The target was an SRPBCC domain-containing protein: MLPAASPLAFEAFTDPNQLRRWWGPEGFTIPSLEFDPRVGESYRIKMQPPEGEAFYLTGEFREVDPPNRLAYTFRWEDPDPDDVETMVELSFRDLGGSTEVVFAQGPFKTEARHELHRDGRTDTFNKLEDQLSAQS

The starting design was a 73-residue minibinder: EFEAEQVGVRYEGGRRIRVRKRIRVRVRDGIAVALVTEDLRDEDGRLFVVIELRRRRVRSERELERFIEEVLR

The site combined an exposed strand edge with a neighbouring helix. The binder's fourth strand ran along that edge, forming backbone hydrogen bonds with target Thr99, Val101, Phe103 and Gln105, and with Phe108 in the following loop. Side chains from its second, third and fourth strands faced the target helix, which carried His114, Arg118, Phe125 and Glu129.

Nothing was measured in a laboratory; all structures and effects were computed. Each mutant was made from, and compared with, the best design so far, called the reference.

Leu47Ala + Glu52Gln, both on the binder's fourth strand, ranked worse than the starting design. Alanine kept the backbone hydrogen bond to target Phe108 and still touched His114, but lost leucine's contacts with Thr110 and Glu111. Gln52 removed a negative charge beside target Glu100, a relief that apparently did not offset the lost packing.

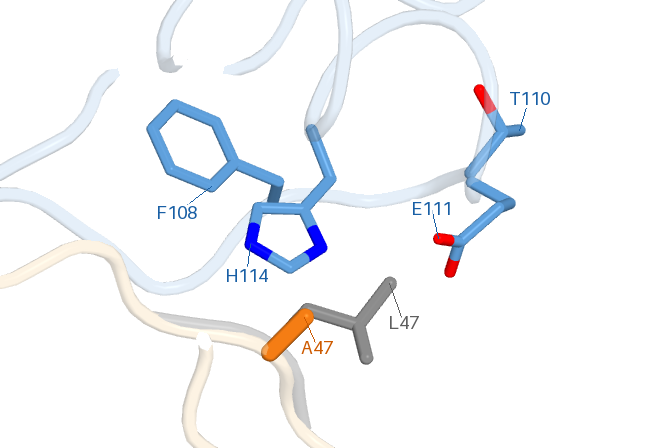
Leu47Ala beside target Phe108, Thr110, Glu111 and His114, with the old side chain gray, the new one orange and target residues blue. The close-ups each come from a single predicted structure, whose polar contacts are dashed; a bond that most other predictions lack is treated as absent in the text.

With Leu35Val + Arg41Ile, on the third strand, the modelled interface deteriorated. Leu35 had rested against target Phe125, which the shorter valine only grazed. Ile41 gave up a salt bridge to target Glu111 and found no lasting partner. Either loss could have been responsible.

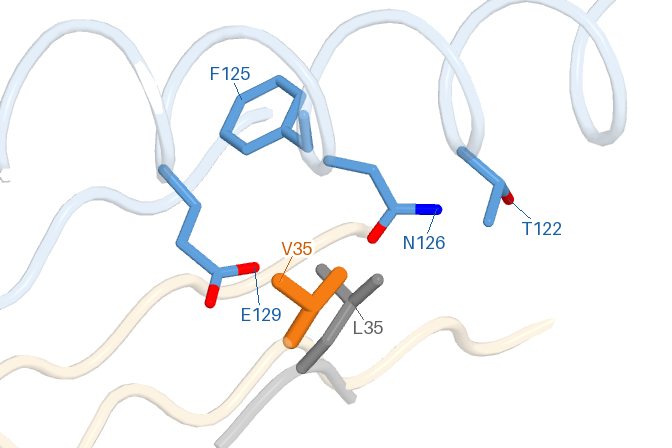
Leu35Val near target Thr122, Phe125, Asn126 and Glu129.

Asp39Gln + Arg46Leu + Leu47Tyr + Leu53Ile ranked far worse. In the reference, binder Asp39 formed a salt bridge with target Arg118 and a hydrogen bond with His114, binder Arg46 and Leu47 lay against the target loop, and binder Leu53 met the helix. The mutant could not be placed reliably, so there were no new contacts from which to assign blame.

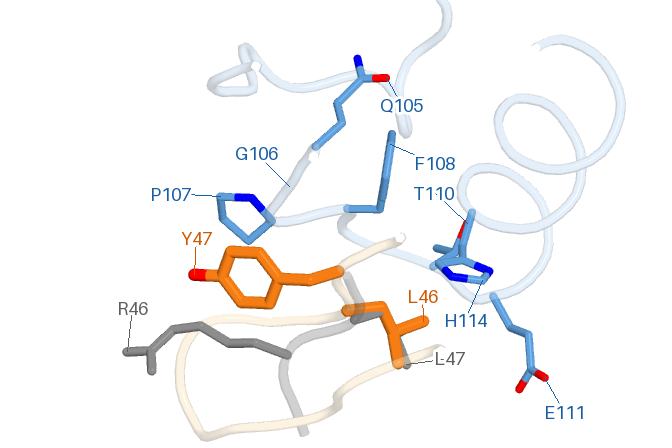
Leu47Tyr and Arg46Leu with target Pro107, Phe108, Glu111 and His114.

Val49Arg + Val50Leu + Glu52Asn + Arg59Gln was predicted to weaken binding. Arg49 reached the backbone of target His114, but abandoned valine's contact with Phe108 and brought a positive charge against Arg118, plausibly a poor exchange. Leu50 still touched target Ala104, Asn52 hydrogen-bonded to Glu100, and binder loop position 59 stayed out of contact. Elsewhere, some packing against the helix disappeared.

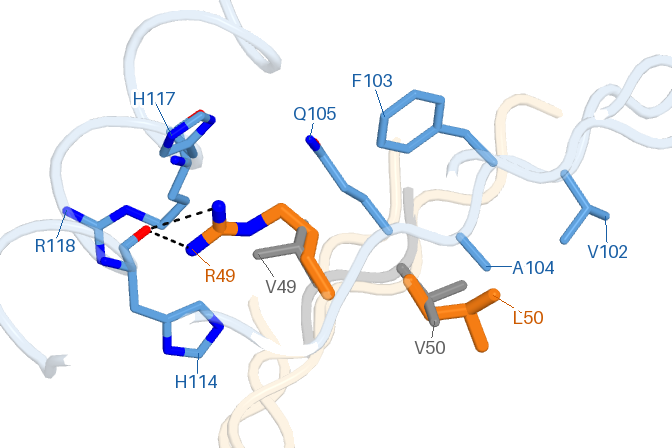
Val49Arg and Val50Leu among target Phe103, Ala104, His114 and Arg118.

Arg41Lys + Leu47Phe + Arg56Val + Arg57Tyr left the ranking about the same. The ring of Phe47 extended leucine's packing to target Phe108 and Lys109, and Tyr57 settled against target Leu2. Meanwhile, Lys41 lost the salt bridge to Glu111, and Val56 touched target Ser98 without arginine's hydrogen bond. Gains and losses may have cancelled, and the starting design remained the reference.

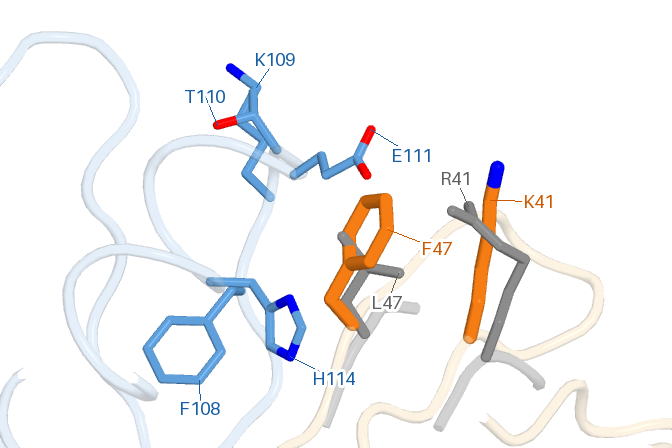
Leu47Phe and Arg41Lys beside target Phe108, Lys109, Glu111 and His114.

The modelled interface deteriorated with Arg24Phe + Leu47Val + Val50Ala + Glu52Gln. On the second strand, Phe24 forfeited a hydrogen bond to target Asn126. Val47 packed against Phe108 but no longer reached Thr110 or Glu111, Ala50 scarcely met Ala104, and the backbone of binder Phe48 lost its hydrogen bond to His114. Gln52 retained only target Val102. No single loss could be isolated as the cause.

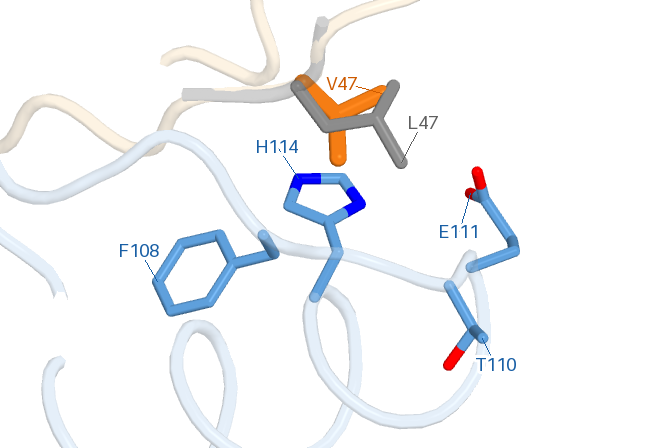
Leu47Val with target Phe108, Thr110, Glu111 and His114.

Arg22Asn + Leu47Ile ranked worse. Asn22 removed a positive charge near target Arg118, which would ordinarily be welcome. Ile47, however, lost the contact with Thr110, and the bond from binder Phe48 to target His114 vanished again. Isoleucine, like valine, branches next to the backbone, a shape that may have suited this spot less well than leucine's.

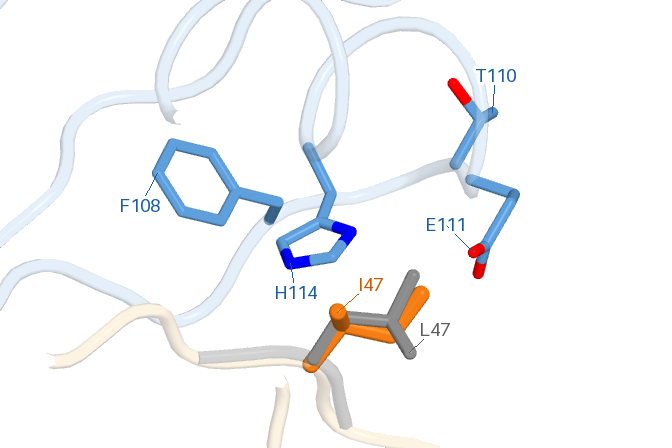
Leu47Ile near target Phe108, Thr110, Glu111 and His114.

For Arg28Glu + Leu53Thr, the prediction was weaker binding. Reversing the charge at binder position 28 broke a salt bridge to target Asp130. The small, polar Thr53 preserved strand pairing and touched Val101 and Phe125, but fell short of Leu128 and Glu129. Binder Leu35 also left Phe125, so both charge pairing and hydrophobic cover probably suffered.

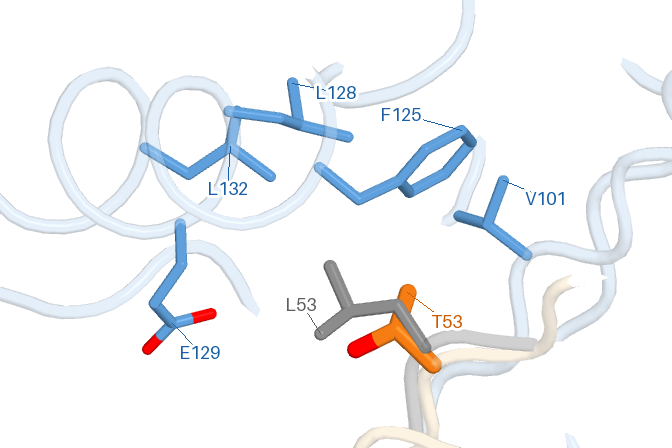
Leu53Thr among target Val101, Phe125, Leu128 and Glu129.

Leu35Ile + Glu52Leu made no appreciable difference to the ranking. Unlike valine, Ile35 maintained the packing on target Phe125, and it added Asn126. Leu52 lay on Glu100 and Val102 as glutamate had, without the like charge. These contacts did not explain the absence of a gain, and neither mutation was kept.

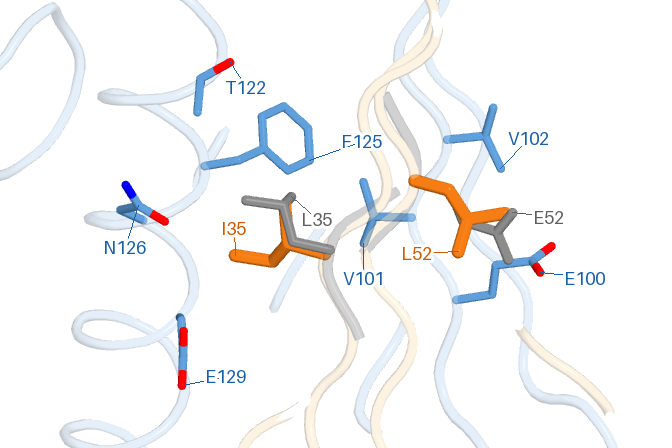
Glu52Leu and Leu35Ile with target Glu100, Val102, Phe125 and Asn126.

Val33Ala + Glu52Tyr ranked about level with the reference and was not carried forward. Alanine still touched target Glu129, suggesting that binder position 33 needed little bulk. Tyr52 kept the contact with Val102 while leaving Glu100, against which binder Arg54 now packed. Binder Asp39 lost its hydrogen bond to His114 without an evident net cost.

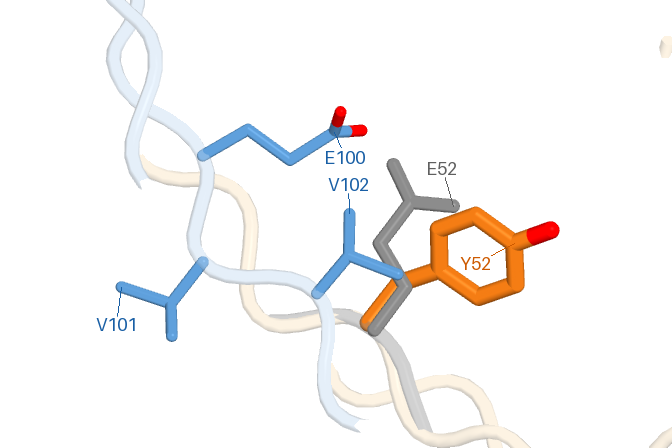
Glu52Tyr beside target Glu100, Val101 and Val102.

Leu47Ser + Phe48Ile + Glu52His + Arg59Val made the modelled interface deteriorate. The binder shifted: the backbone of Ser47 paired with target Gln105 instead of Phe108, and residue 48 moved from Gly106 and Pro107 to Ala104. New hydrogen bonds joined Ser47 to target Arg121 and His52 to Glu100, but the third strand lost contacts along the helix. The larger residues at 47 and 48 may have helped hold the strands in register.

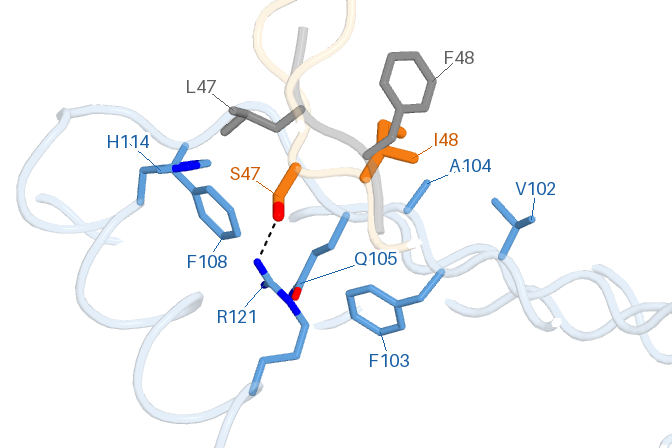
Leu47Ser and Phe48Ile near target Ala104, Gln105, Phe108 and Arg121, with the old binder laid onto the new pose.

Leu35Ala + Glu52Tyr ranked worse. Ala35 lost target Phe125 and merely brushed Asn126, while Tyr52 again rested on Val102. Because the same tyrosine had been tolerated alongside Val33Ala, shortening residue 35 was the likelier cause.

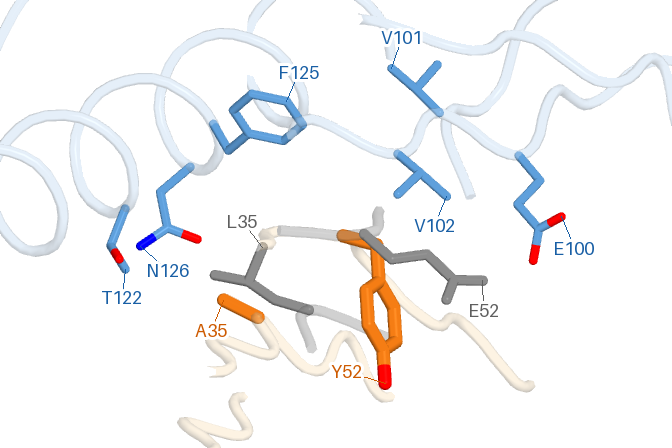
Glu52Tyr and Leu35Ala with target Glu100, Val102, Phe125 and Asn126.

Predicted binding was essentially unchanged by Val33His + Leu35Gln + Arg54Gln + Arg55Thr. Gln35 exchanged packing on target Phe125 for hydrogen bonds to Asn126 and Glu129, His33 bonded to Ser133, and binder Arg26 gained salt bridges to Glu129 and Asp130. These polar links may have compensated for losses on the fourth strand, including Arg54's salt bridge to target Glu100 and Arg55's contact with Leu132. The reference stood.

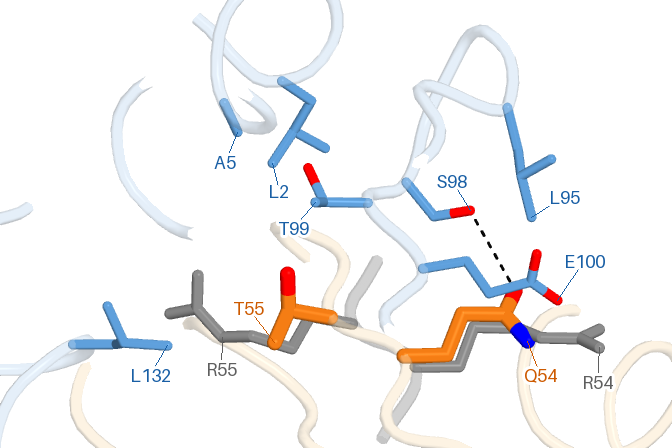
Arg55Thr and Arg54Gln near target Leu95, Thr99, Glu100 and Leu132.

Ile51Tyr + Arg56Gln was predicted to weaken binding. Ile51 had sat among target Phe103, Arg121 and Phe125. Tyrosine kept these neighbours, added Arg118 and Thr122, and hydrogen-bonded to the Arg118 backbone. However, Gln56 lost the hydrogen bond to target Ser98, and binder Arg54 its salt bridge to Glu100. Those losses, or crowding by the ring, may have outweighed the added contacts.

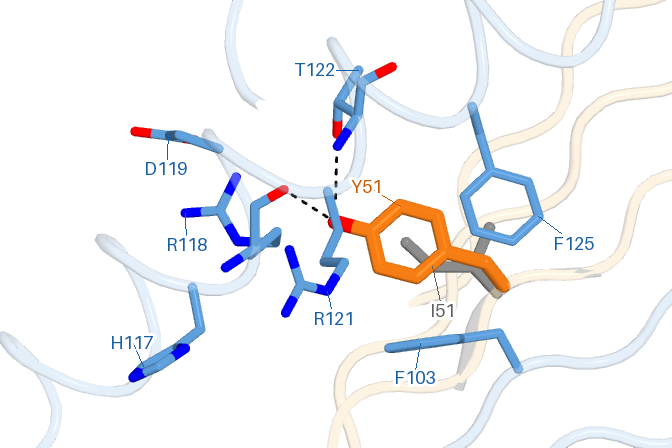
Ile51Tyr among target Phe103, Arg118, Arg121, Thr122 and Phe125.

With Thr37Val + Glu52Ile, the modelled interface improved, and this mutant became the reference. Val37 packed against target Arg118 as threonine had, with a methyl group replacing the hydroxyl. Ile52 still covered Glu100 and Val102, but without the repelling charge. Since leucine at 52 had also removed that charge without a net gain, isoleucine's preference for strands or the less polar residue 37 may have mattered; neither mutation was tested alone.

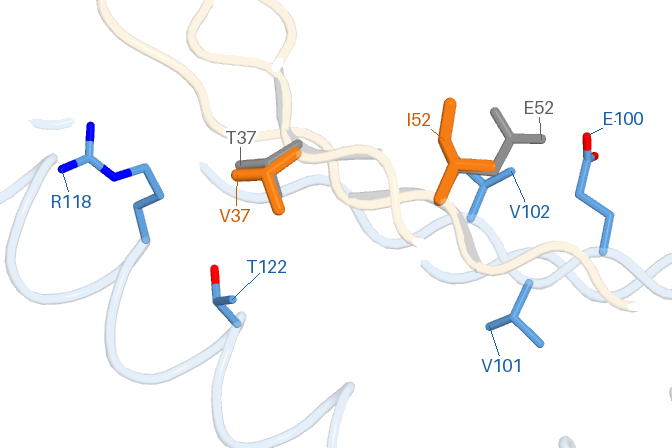
Glu52Ile and Thr37Val with target Glu100, Val102, Arg118 and Thr122.

Glu3Arg + Val33Thr + Leu47Tyr + Val49Ile ranked better than the new reference and replaced it. Tyr47 added packing on target Phe108 and Lys109, while Ile49 reached beyond valine's contacts to Phe103, His114 and His117. Thr33 gained a hydrogen bond to Glu129, and binder position 3 remained off the interface. Fuller packing probably outweighed the losses, which included Arg41's salt bridge and Phe48's bond to target His114. Leu47Tyr had also belonged to the mutant that ranked far worse, showing how little a combined result can say about one member.

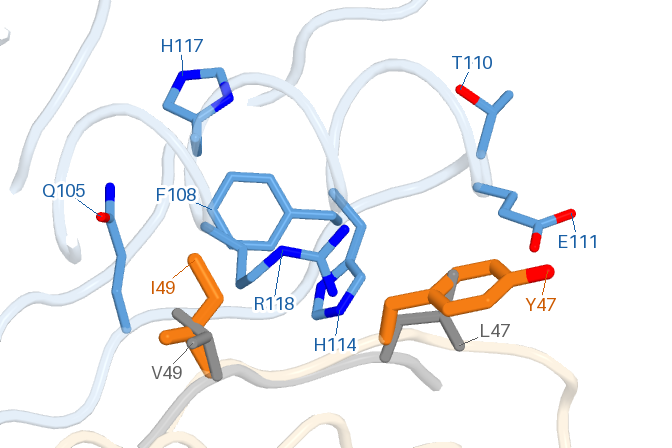
Leu47Tyr and Val49Ile beside target Phe108, His114, His117 and Arg118.

The best design overall carried Glu3Arg + Val33Thr + Thr37Val + Leu47Tyr + Val49Ile + Glu52Ile, had a confidently predicted interface, and ranked far better than the start: EFRAEQVGVRYEGGRRIRVRKRIRVRVRDGIATALVVEDLRDEDGRYFIVIILRRRRVRSERELERFIEEVLR

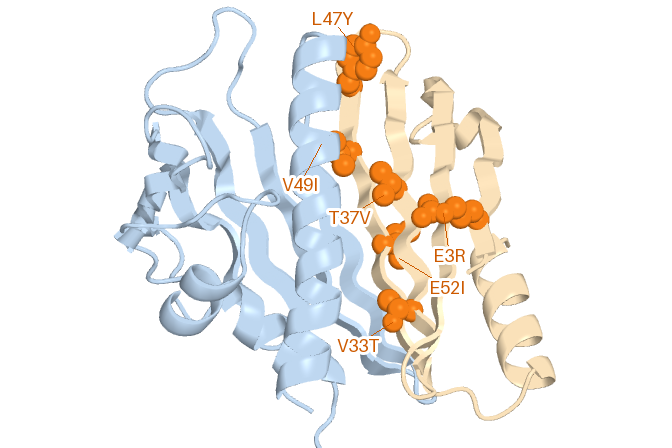
The final complex, with the target pale blue, the binder pale orange and side chains that differ from the start as orange spheres.

The predictions favored a binder whose positions 47, 49, 51, 53 and 55 paired through the backbone with the target's strand edge and loop, while their side chains packed toward the helix. The best combination placed an aromatic ring at 47 against target Phe108 through Glu111, isoleucines at 49 and 51 around Phe103, and leucines at 35 and 53 on Phe125. Branched, nonpolar residues at 37 and 52 faced target Arg118 and Val102. Polar partners surrounded this core: binder Asp39 met His114 and Arg118, Arg54 met Glu100, Thr33 met Glu129, and the second strand's arginines met the acidic pair Glu129 and Asp130.

The changes to avoid, all inferred from combined mutations, were small or beta-branched residues at 47, alanine or valine at 35, arginine at 49, tyrosine at 51, and replacement of Leu53 or of the charged partners Asp39 and Arg28. Extra contacts alone were no guarantee; the predictions favored fuller packing that preserved the strand register and most of the surrounding charge pairs.